Q: What is the target, and where does the binder sit on it?

A: It is the protein component of ribonuclease P from Chloroflexota, part of the enzyme that trims precursor tRNAs. The binder, a nanobody, lies along a helix and reaches toward neighboring strands and loops. All structures and binding changes here are computed predictions, not experimental observations.

Q: Here are the sequences, each numbered sequentially rather than by an antibody scheme.

Target: MGLPRPLRLTNTHDFARIRAQGRTERGRLLLVNVAPNGLQANRYGIVTSKRLGGAVVRNRVRRLLREAIRAEDAALQRGWDVVIVAHPAAAGLPLVDLHGAYRTLIEQAGLLHDEDDSRGL

Starting nanobody: EVQLVESGGGLVQPGGSLTLSCAASGSISGFDVMAWYRQAPGKKRELVAGITSGGKTFYMDSVKGRFTISRDNAKNSVYLQMNSLRAEDTAVYYCAAFLLEDIRGTVYWGQGTLVTVSS

Structure prediction before any mutation:
Amino acid sequence: MGLPRPLRLTNTHDFARIRAQGRTERGRLLLVNVAPNGLQANRYGIVTSKRLGGAVVRNRVRRLLREAIRAEDAALQRGWDVVIVAHPAAAGLPLVDLHGAYRTLIEQAGLLHDEDDSRGL
Amino acid sequence: EVQLVESGGGLVQPGGSLTLSCAASGSISGFDVMAWYRQAPGKKRELVAGITSGGKTFYMDSVKGRFTISRDNAKNSVYLQMNSLRAEDTAVYYCAAFLLEDIRGTVYWGQGTLVTVSS
Repeated sequence: MGLPRPLRLTNTHDFARIRAQGRTERGRLLLVNVAPNGLQANRYGIVTSKRLGGAVVRNRVRRLLREAIRAEDAALQRGWDVVIVAHPAAAGLPLVDLHGAYRTLIEQAGLLHDEDDSRGL
Repeated sequence: EVQLVESGGGLVQPGGSLTLSCAASGSISGFDVMAWYRQAPGKKRELVAGITSGGKTFYMDSVKGRFTISRDNAKNSVYLQMNSLRAEDTAVYYCAAFLLEDIRGTVYWGQGTLVTVSS
């Protein structure tokens, strides 16, 4: 039994919709936009700032954020669209820093499953 | 830093047409998305249509085939052609511009233009 791969948001239509209907949590490394989607699944999109760097740098950050998303997906409530925007400060940082930043923002957005709020004690 | 001014709203009968215009105070070619949103009384603002800097368009399902978004970079303008209008299209329509990568998440909004579809 393996974990399913999280669904992706890849089109500008969904990003534009989330901007209108969602809310934003901001941190130093990342920003997340979240909105309800009416589905039984979560969907995730990643935007890398052009100021973050060239294609190699942006692809690395995108890859690391996908790992963080996969690691946390089971801990989130269902029915959410989540767009992560990586700030220039995220360039060159290891997975642990990006994962921690992501975890903090999804907690602030209130997306964690109700029963595990005590995690990290 | 950019101002957006909508025009072209008004009263129209069901089945009628209107063209909305959005004039920008500066260049629109630098934004990732130019879009039209609408908000009816008592409802949440919703995306109607958008156009990317590369010219790709997208629409909410209920307006597909009836509405067409276009842009004219030389005039710093975005248009929404609305055909086959229905009562449920009644709303204040807002032009918006943004960058997907903006670290503040800033959306530039116009002031809105009212469209009323009524017999």

What forms the starting interface?

A: The nanobody's framework residues Tyr37 and Leu47, with Thr52 and Phe58 in CDR2, cover the target helix from Thr12 to Ala20. CDR3 meets the same helix and extends to the target's Arg26, Lys50 and His87. This design is the first baseline, the running best against which each step is compared.

Q: What does G105A do?

A: Gly105 in CDR3 only grazes the target's Arg19 and Leu31. With alanine, predicted binding is far weaker, and no reliable pose emerges. Those light contacts don't explain the loss, though the loop may need glycine's backbone freedom.

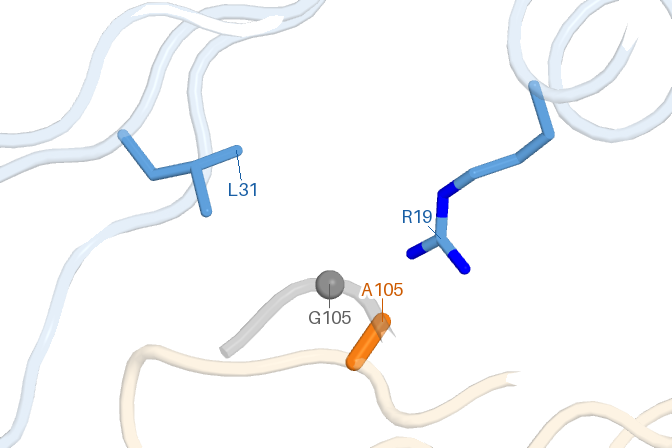
G105A is overlaid on the baseline pose near target Arg19 and Leu31, with the old residue gray, the new one orange and target residues blue. In every panel, a dashed line is a polar contact in that particular model; the text counts only contacts that most of the models share.

Q: How about F58P?

A: Phe58 rests against the target's Thr12, His13 and Ala16. The variant ranks far lower and cannot be placed with confidence. Proline probably removes a broad packing surface, and may also distort the nanobody's backbone.

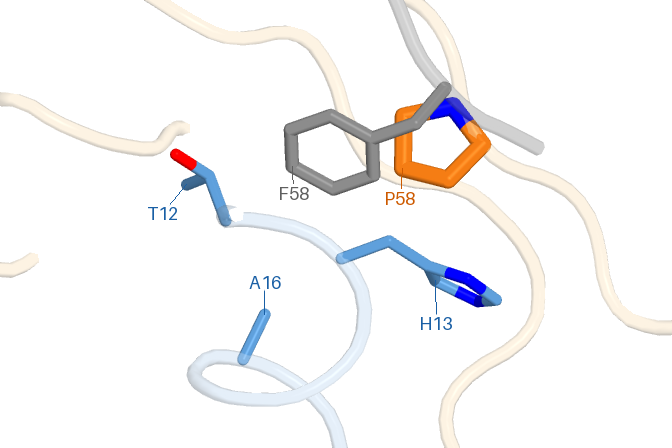
F58P is shown with target Thr12, His13 and Ala16.

Q: What happens with Y59H+L100Q+E101Q?

A: Tyr59 in CDR2 brushes target His13. In CDR3, Leu100 packs against target Phe15 and hydrogen-bonds through its backbone to Arg19, while Glu101 lies against target Val47, Ser49 and Lys50, bonding to that lysine's backbone. Predicted binding is much weaker, with no dependable pose. Losing a hydrophobic contact or a negative charge could matter, but the effects cannot be separated.

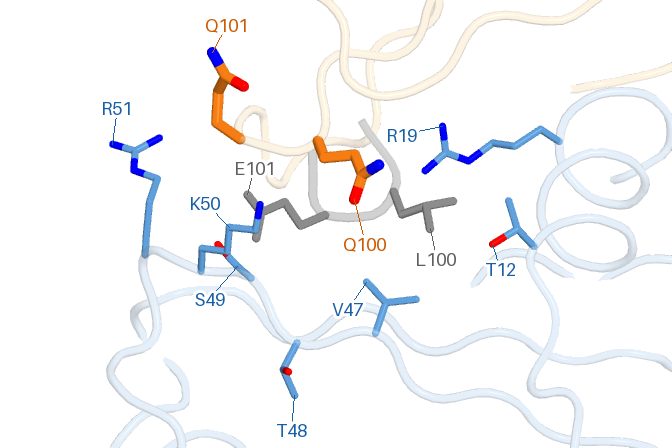
L100Q+E101Q is overlaid on the baseline pose near target Arg19, Val47, Ser49 and Lys50.

Q: And V107T?

A: Val107 in CDR3 leans on target Arg19. Predicted binding is stronger with threonine, and this becomes the baseline. Thr107 hydrogen-bonds to Arg19, probably benefiting from a valine-like shape with a hydroxyl suited to the polar guanidinium group. In the nanobody framework, Lys44 now touches target Gln21, and Arg45 bonds to the backbone of target Ala20.

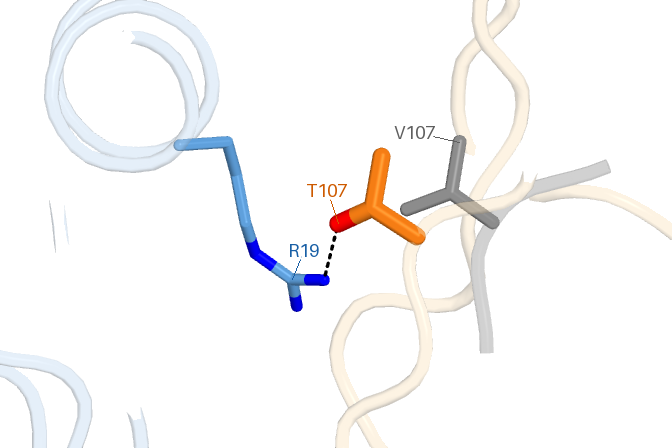
V107T is shown beside target Arg19.

Q: From there, what does L100E+E101D+T106L give?

A: Leu100 contacts target Phe15, Glu101 meets target Ser49 and Lys50, and Thr106, also in CDR3, skims target Arg19. The combination ranks far lower, and its placement is uncertain. A carboxylate against the phenylalanine ring is a plausible cost, although no single substitution can be blamed.

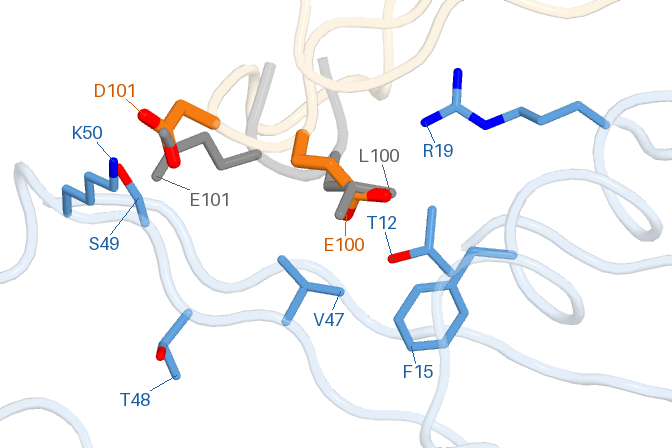
L100E+E101D is overlaid on the baseline pose near target Phe15, Ser49 and Lys50.

Q: What about F58R+F98Y+D102S?

A: Phe58 covers target Thr12, His13 and Ala16. In CDR3, Phe98 presses on target Ala16 and Arg19, and Asp102 lightly touches target Leu31. Predicted binding is far weaker, without a trustworthy pose. Making both phenylalanine positions more polar may spoil the packing around Ala16.

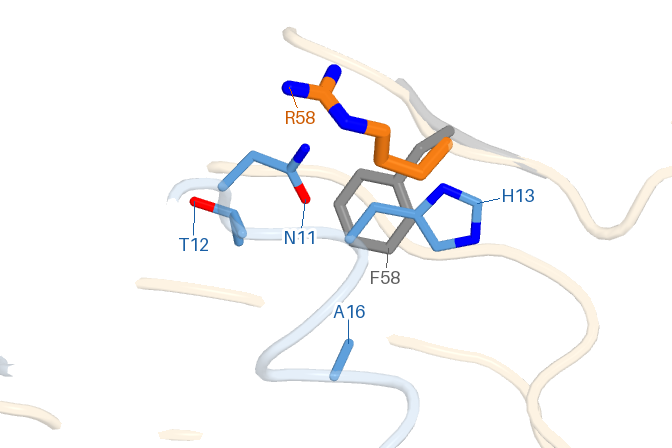
F58R is overlaid on the baseline pose near target Thr12, His13 and Ala16.

Q: How does I103Y fare?

A: Ile103 in CDR3 sits against His87 in a target loop. The variant ranks lower. Tyr103 still meets that histidine, so the contacts leave the result unexplained; the larger ring may simply fit less well.

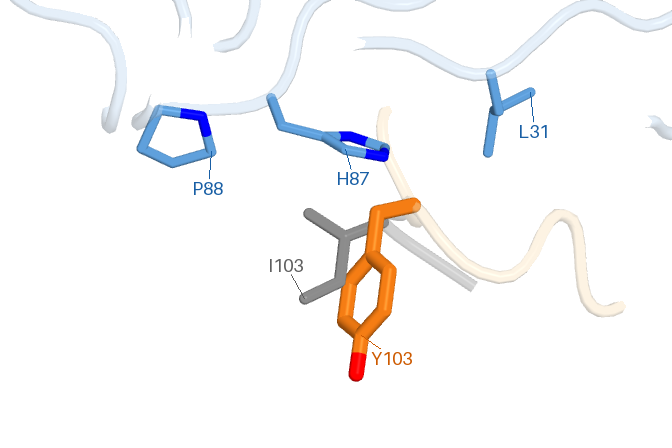
I103Y is shown with target Leu31, His87 and Pro88.

Q: And Y59L+F98Y+D102I?

A: Tyr59 and Asp102 make only glancing contact with target His13 and Leu31, respectively, whereas Phe98 packs against target Ala16 and Arg19. This step ranks far lower and yields no reliable pose. It shares F98Y with an earlier large loss, which casts suspicion on the added hydroxyl without isolating it.

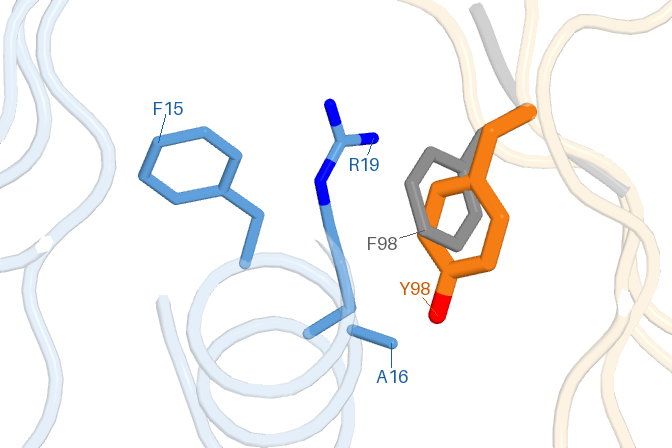
F98Y is overlaid on the baseline pose near target Phe15, Ala16 and Arg19.

Q: What comes of F58L+E101I+T107E?

A: Phe58 lies on the target helix, Glu101 bonds to the backbone of target Lys50, and Thr107 bonds to target Arg19. Predicted binding is much weaker, and the complex is poorly defined. Disturbing aromatic packing and two polar contacts together may be more than the interface can absorb.

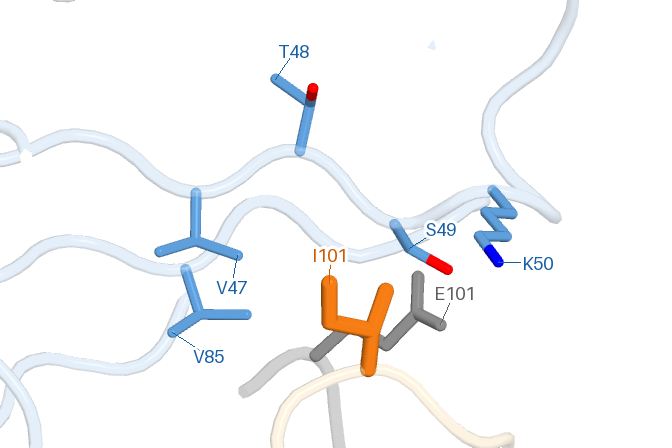
E101I is overlaid on the baseline pose near target Val47, Ser49 and Lys50.

Q: What about E101D+I103P+R104Y?

A: Glu101 contacts target Ser49 and Lys50, Ile103 meets target His87, and Arg104 in CDR3 hydrogen-bonds through its backbone to target Arg26. The variant ranks higher, so all three substitutions join Thr107 in the baseline. Asp101 touches Ser49, Pro103 just grazes target Leu31 and His87, and Tyr104 keeps the backbone bond while packing against Arg26. Proline might steady the loop, but this step alone cannot assign credit.

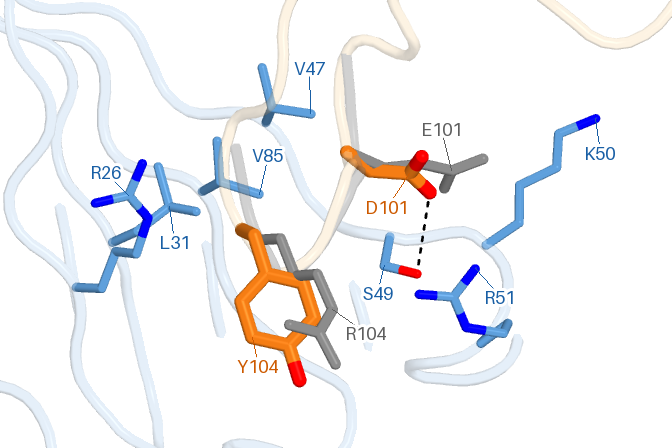
E101D+R104Y is shown with target Arg26, Ser49 and Lys50.

Q: What does G105R do on that baseline?

A: Gly105 makes faint contact with target Arg19, Thr24 and Leu31. Predicted binding is weaker with arginine. Arg105 packs against target Leu31 and Val85 and hydrogen-bonds to Asn33, but brings its positive charge close to Arg19. The nanobody's Tyr104 also loses its packing against target Arg26. Repulsion may add to a more general cost of replacing glycine, since neutral alanine also ranks lower.

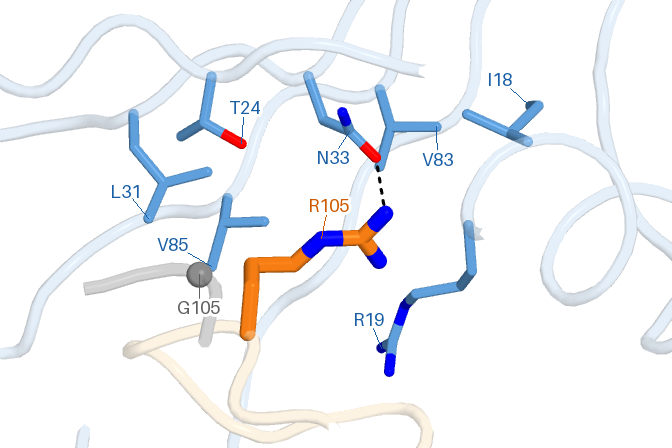
G105R is shown with target Arg19, Leu31, Asn33 and Val85.

Q: And Y59W+D101F+Y104F?

A: Tyr59 brushes target His13, Asp101 touches target Ser49, and Tyr104 lies against target Arg26. This combination ranks lower. Trp59 has no steady target contact, Phe101 reaches target Phe15 and Val47, and Phe104 keeps only the backbone bond. The pose shifts, moving the nanobody's Tyr37 hydrogen bond from the backbone of target Ala16 to that of Ala20. The new hydrophobic packing may not repay that displacement.

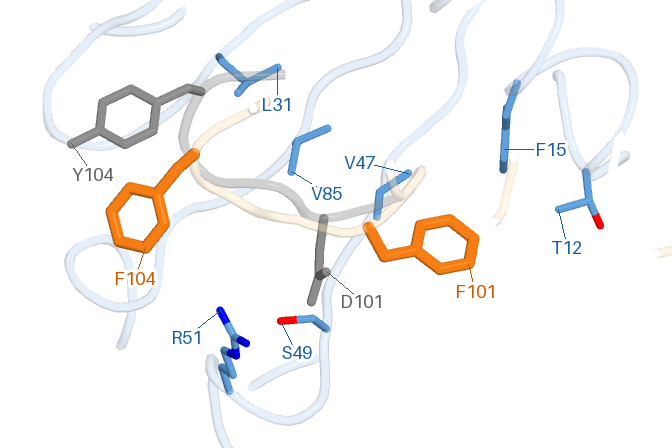
D101F+Y104F is shown with target Phe15, Leu31, Val47 and Ser49.

Q: How does P103W compare?

A: Pro103 hardly touches target Leu31 and His87. With tryptophan, predicted binding is far weaker. The ring packs widely, including against target Phe15, Ile18, Arg19, Val83 and Val85, yet the framework loses contacts from Tyr37, Lys44 and Arg45 to the target helix. Accommodating so much bulk probably compromises the fit elsewhere.

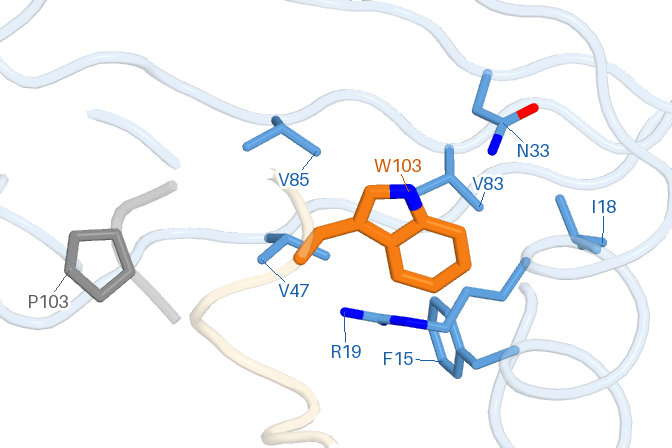
P103W is shown near target Phe15, Ile18, Arg19 and Val85, with the baseline nanobody overlaid on the variant's pose.

Q: What happens with Y104R?

A: Tyr104 packs against target Arg26 and bonds to it through the backbone. Restoring arginine makes predicted binding stronger and sets a new baseline. Arg104 retains the backbone bond without the packing, so its contacts don't explain the gain. The comparison does suggest that the earlier triple substitution owes its advantage to E101D, I103P or both.

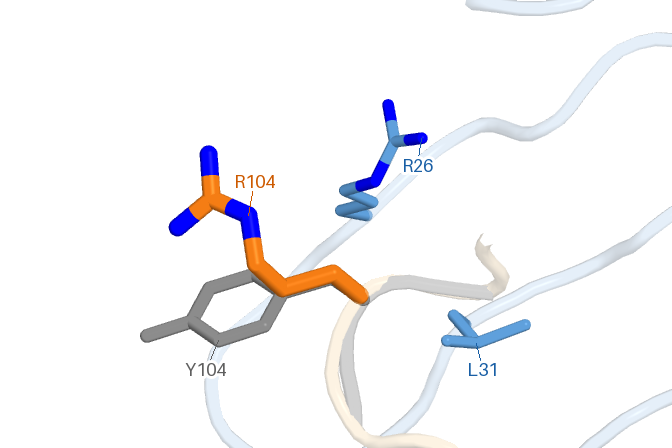
Y104R is shown with target Arg26 and Leu31.

Q: And G105Y?

A: Gly105 still only skims target Arg19, Thr24 and Leu31. The tyrosine variant ranks lower. Its ring packs against target Arg19, Leu31, Asn33 and Val85, and it hydrogen-bonds to Asn33, while the nanobody's Tyr37, Arg45 and Thr52 each lose a helix contact. Small, charged and aromatic replacements all fall short, suggesting that glycine's size or flexibility matters.

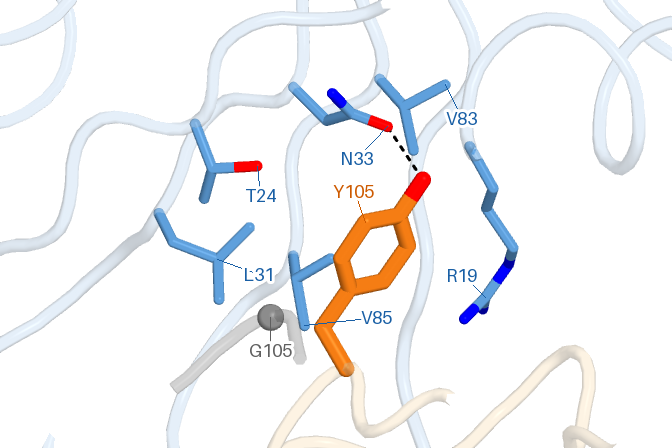
G105Y is shown with target Arg19, Leu31, Asn33 and Val85.

Q: What does T52K+F58E+L99V give?

A: Thr52 touches target Thr12, Phe58 spans target Thr12, His13 and Ala16, and Leu99 in CDR3 bonds through its backbone to target Arg19. Predicted binding is much weaker, leaving no convincing pose. Burying new charges against the helix could be costly, though the valine may contribute too.

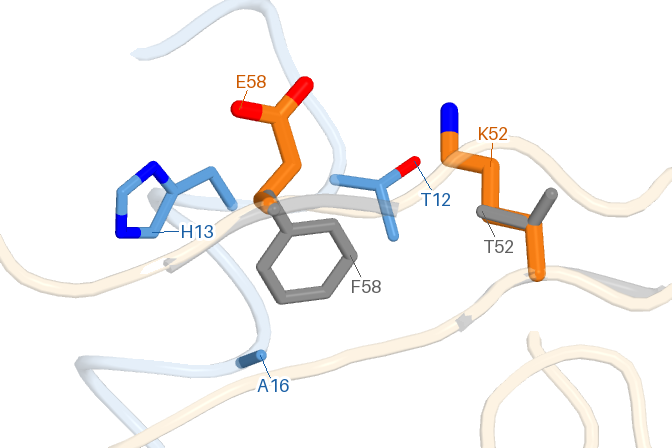
T52K+F58E is overlaid on the baseline pose near target Thr12, His13 and Ala16.

Q: How about F98W?

A: Phe98 sits against target Ala16 and Arg19. Tryptophan ranks far lower. It contacts Arg19 and Ala20 instead, and the pose shifts, with the nanobody's Tyr37 again switching its hydrogen bond from Ala16 to Ala20. The larger ring appears to push the nanobody along the helix.

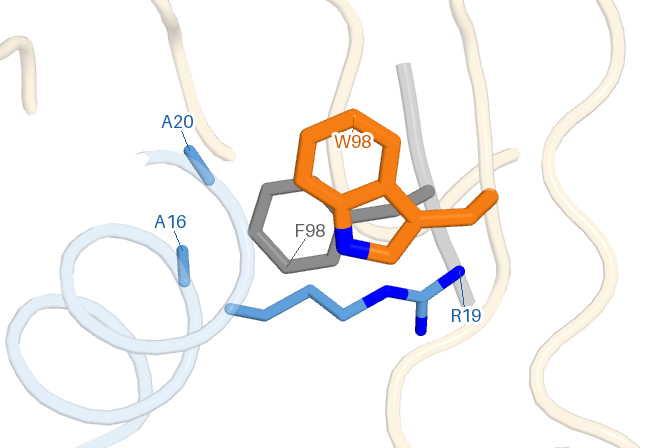
F98W is shown with target Ala16, Arg19 and Ala20.

Q: And F58N+F98Q+D101V?

A: Phe58 and Phe98 flank target Ala16. In this baseline, Asp101 touches target Ser49, hydrogen-bonds to the backbone of Lys50 and forms a salt bridge with its side chain. Predicted binding is far weaker, with no reliable placement. Removing both rings and the acid probably sacrifices packing and charge pairing together.

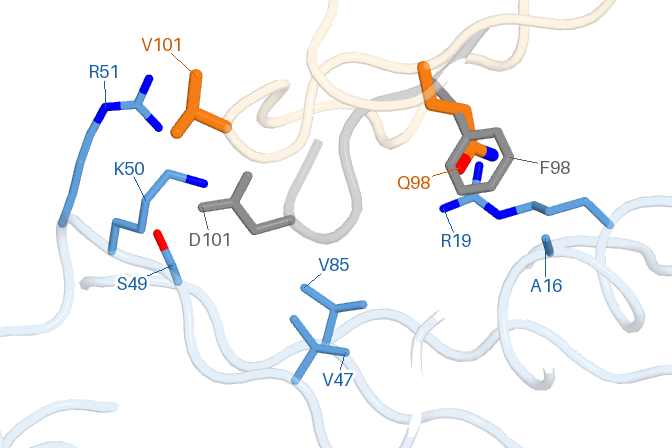
F98Q+D101V is overlaid on the baseline pose near target Ala16, Arg19, Ser49 and Lys50.

Q: Which design ranks highest overall?

A: The one carrying E101D+I103P+V107T. It ranks far higher than the start, and its interface is predicted with confidence.

Its sequence is: EVQLVESGGGLVQPGGSLTLSCAASGSISGFDVMAWYRQAPGKKRELVAGITSGGKTFYMDSVKGRFTISRDNAKNSVYLQMNSLRAEDTAVYYCAAFLLDDPRGTTYWGQGTLVTVSS

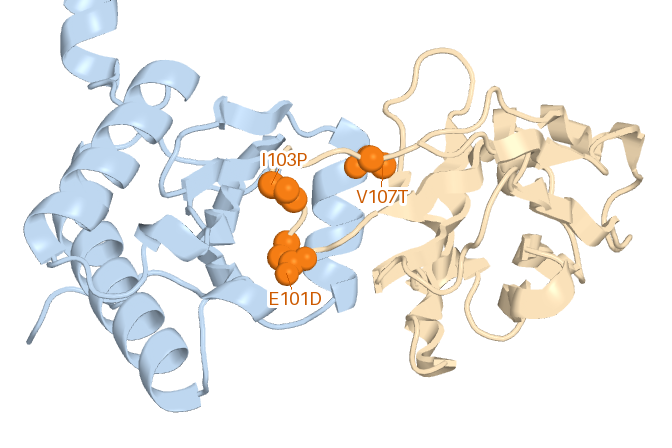
The whole complex is shown with the target pale blue, the nanobody pale orange and the side chains that differ from the start as orange spheres.

Q: What does this target want from a binder?

A: The predictions favor a close fit around target Ala16, with phenylalanines at nanobody positions 58 and 98, supported by Tyr37, Leu47 and Thr52. Hydrophobic Leu100 covers target Phe15. Target Arg19 suits hydrogen-bond partners, supplied by the small, polar Thr107 and the backbones of Leu99 and Thr106. Target Lys50 pairs with the nanobody's acidic Asp101 and with Asp32 in CDR1.

Within CDR3, the predictions favor Asp101 and Pro103 taken together, arginine over tyrosine at 104, and glycine at 105. They disfavor large aromatics at 103, tryptophan at 98 and proline at 58; polar replacements for either phenylalanine also look risky, though these appear only in combinations. Above all, avoid bulk that gains local contacts while loosening the framework's modelled hold on the target helix.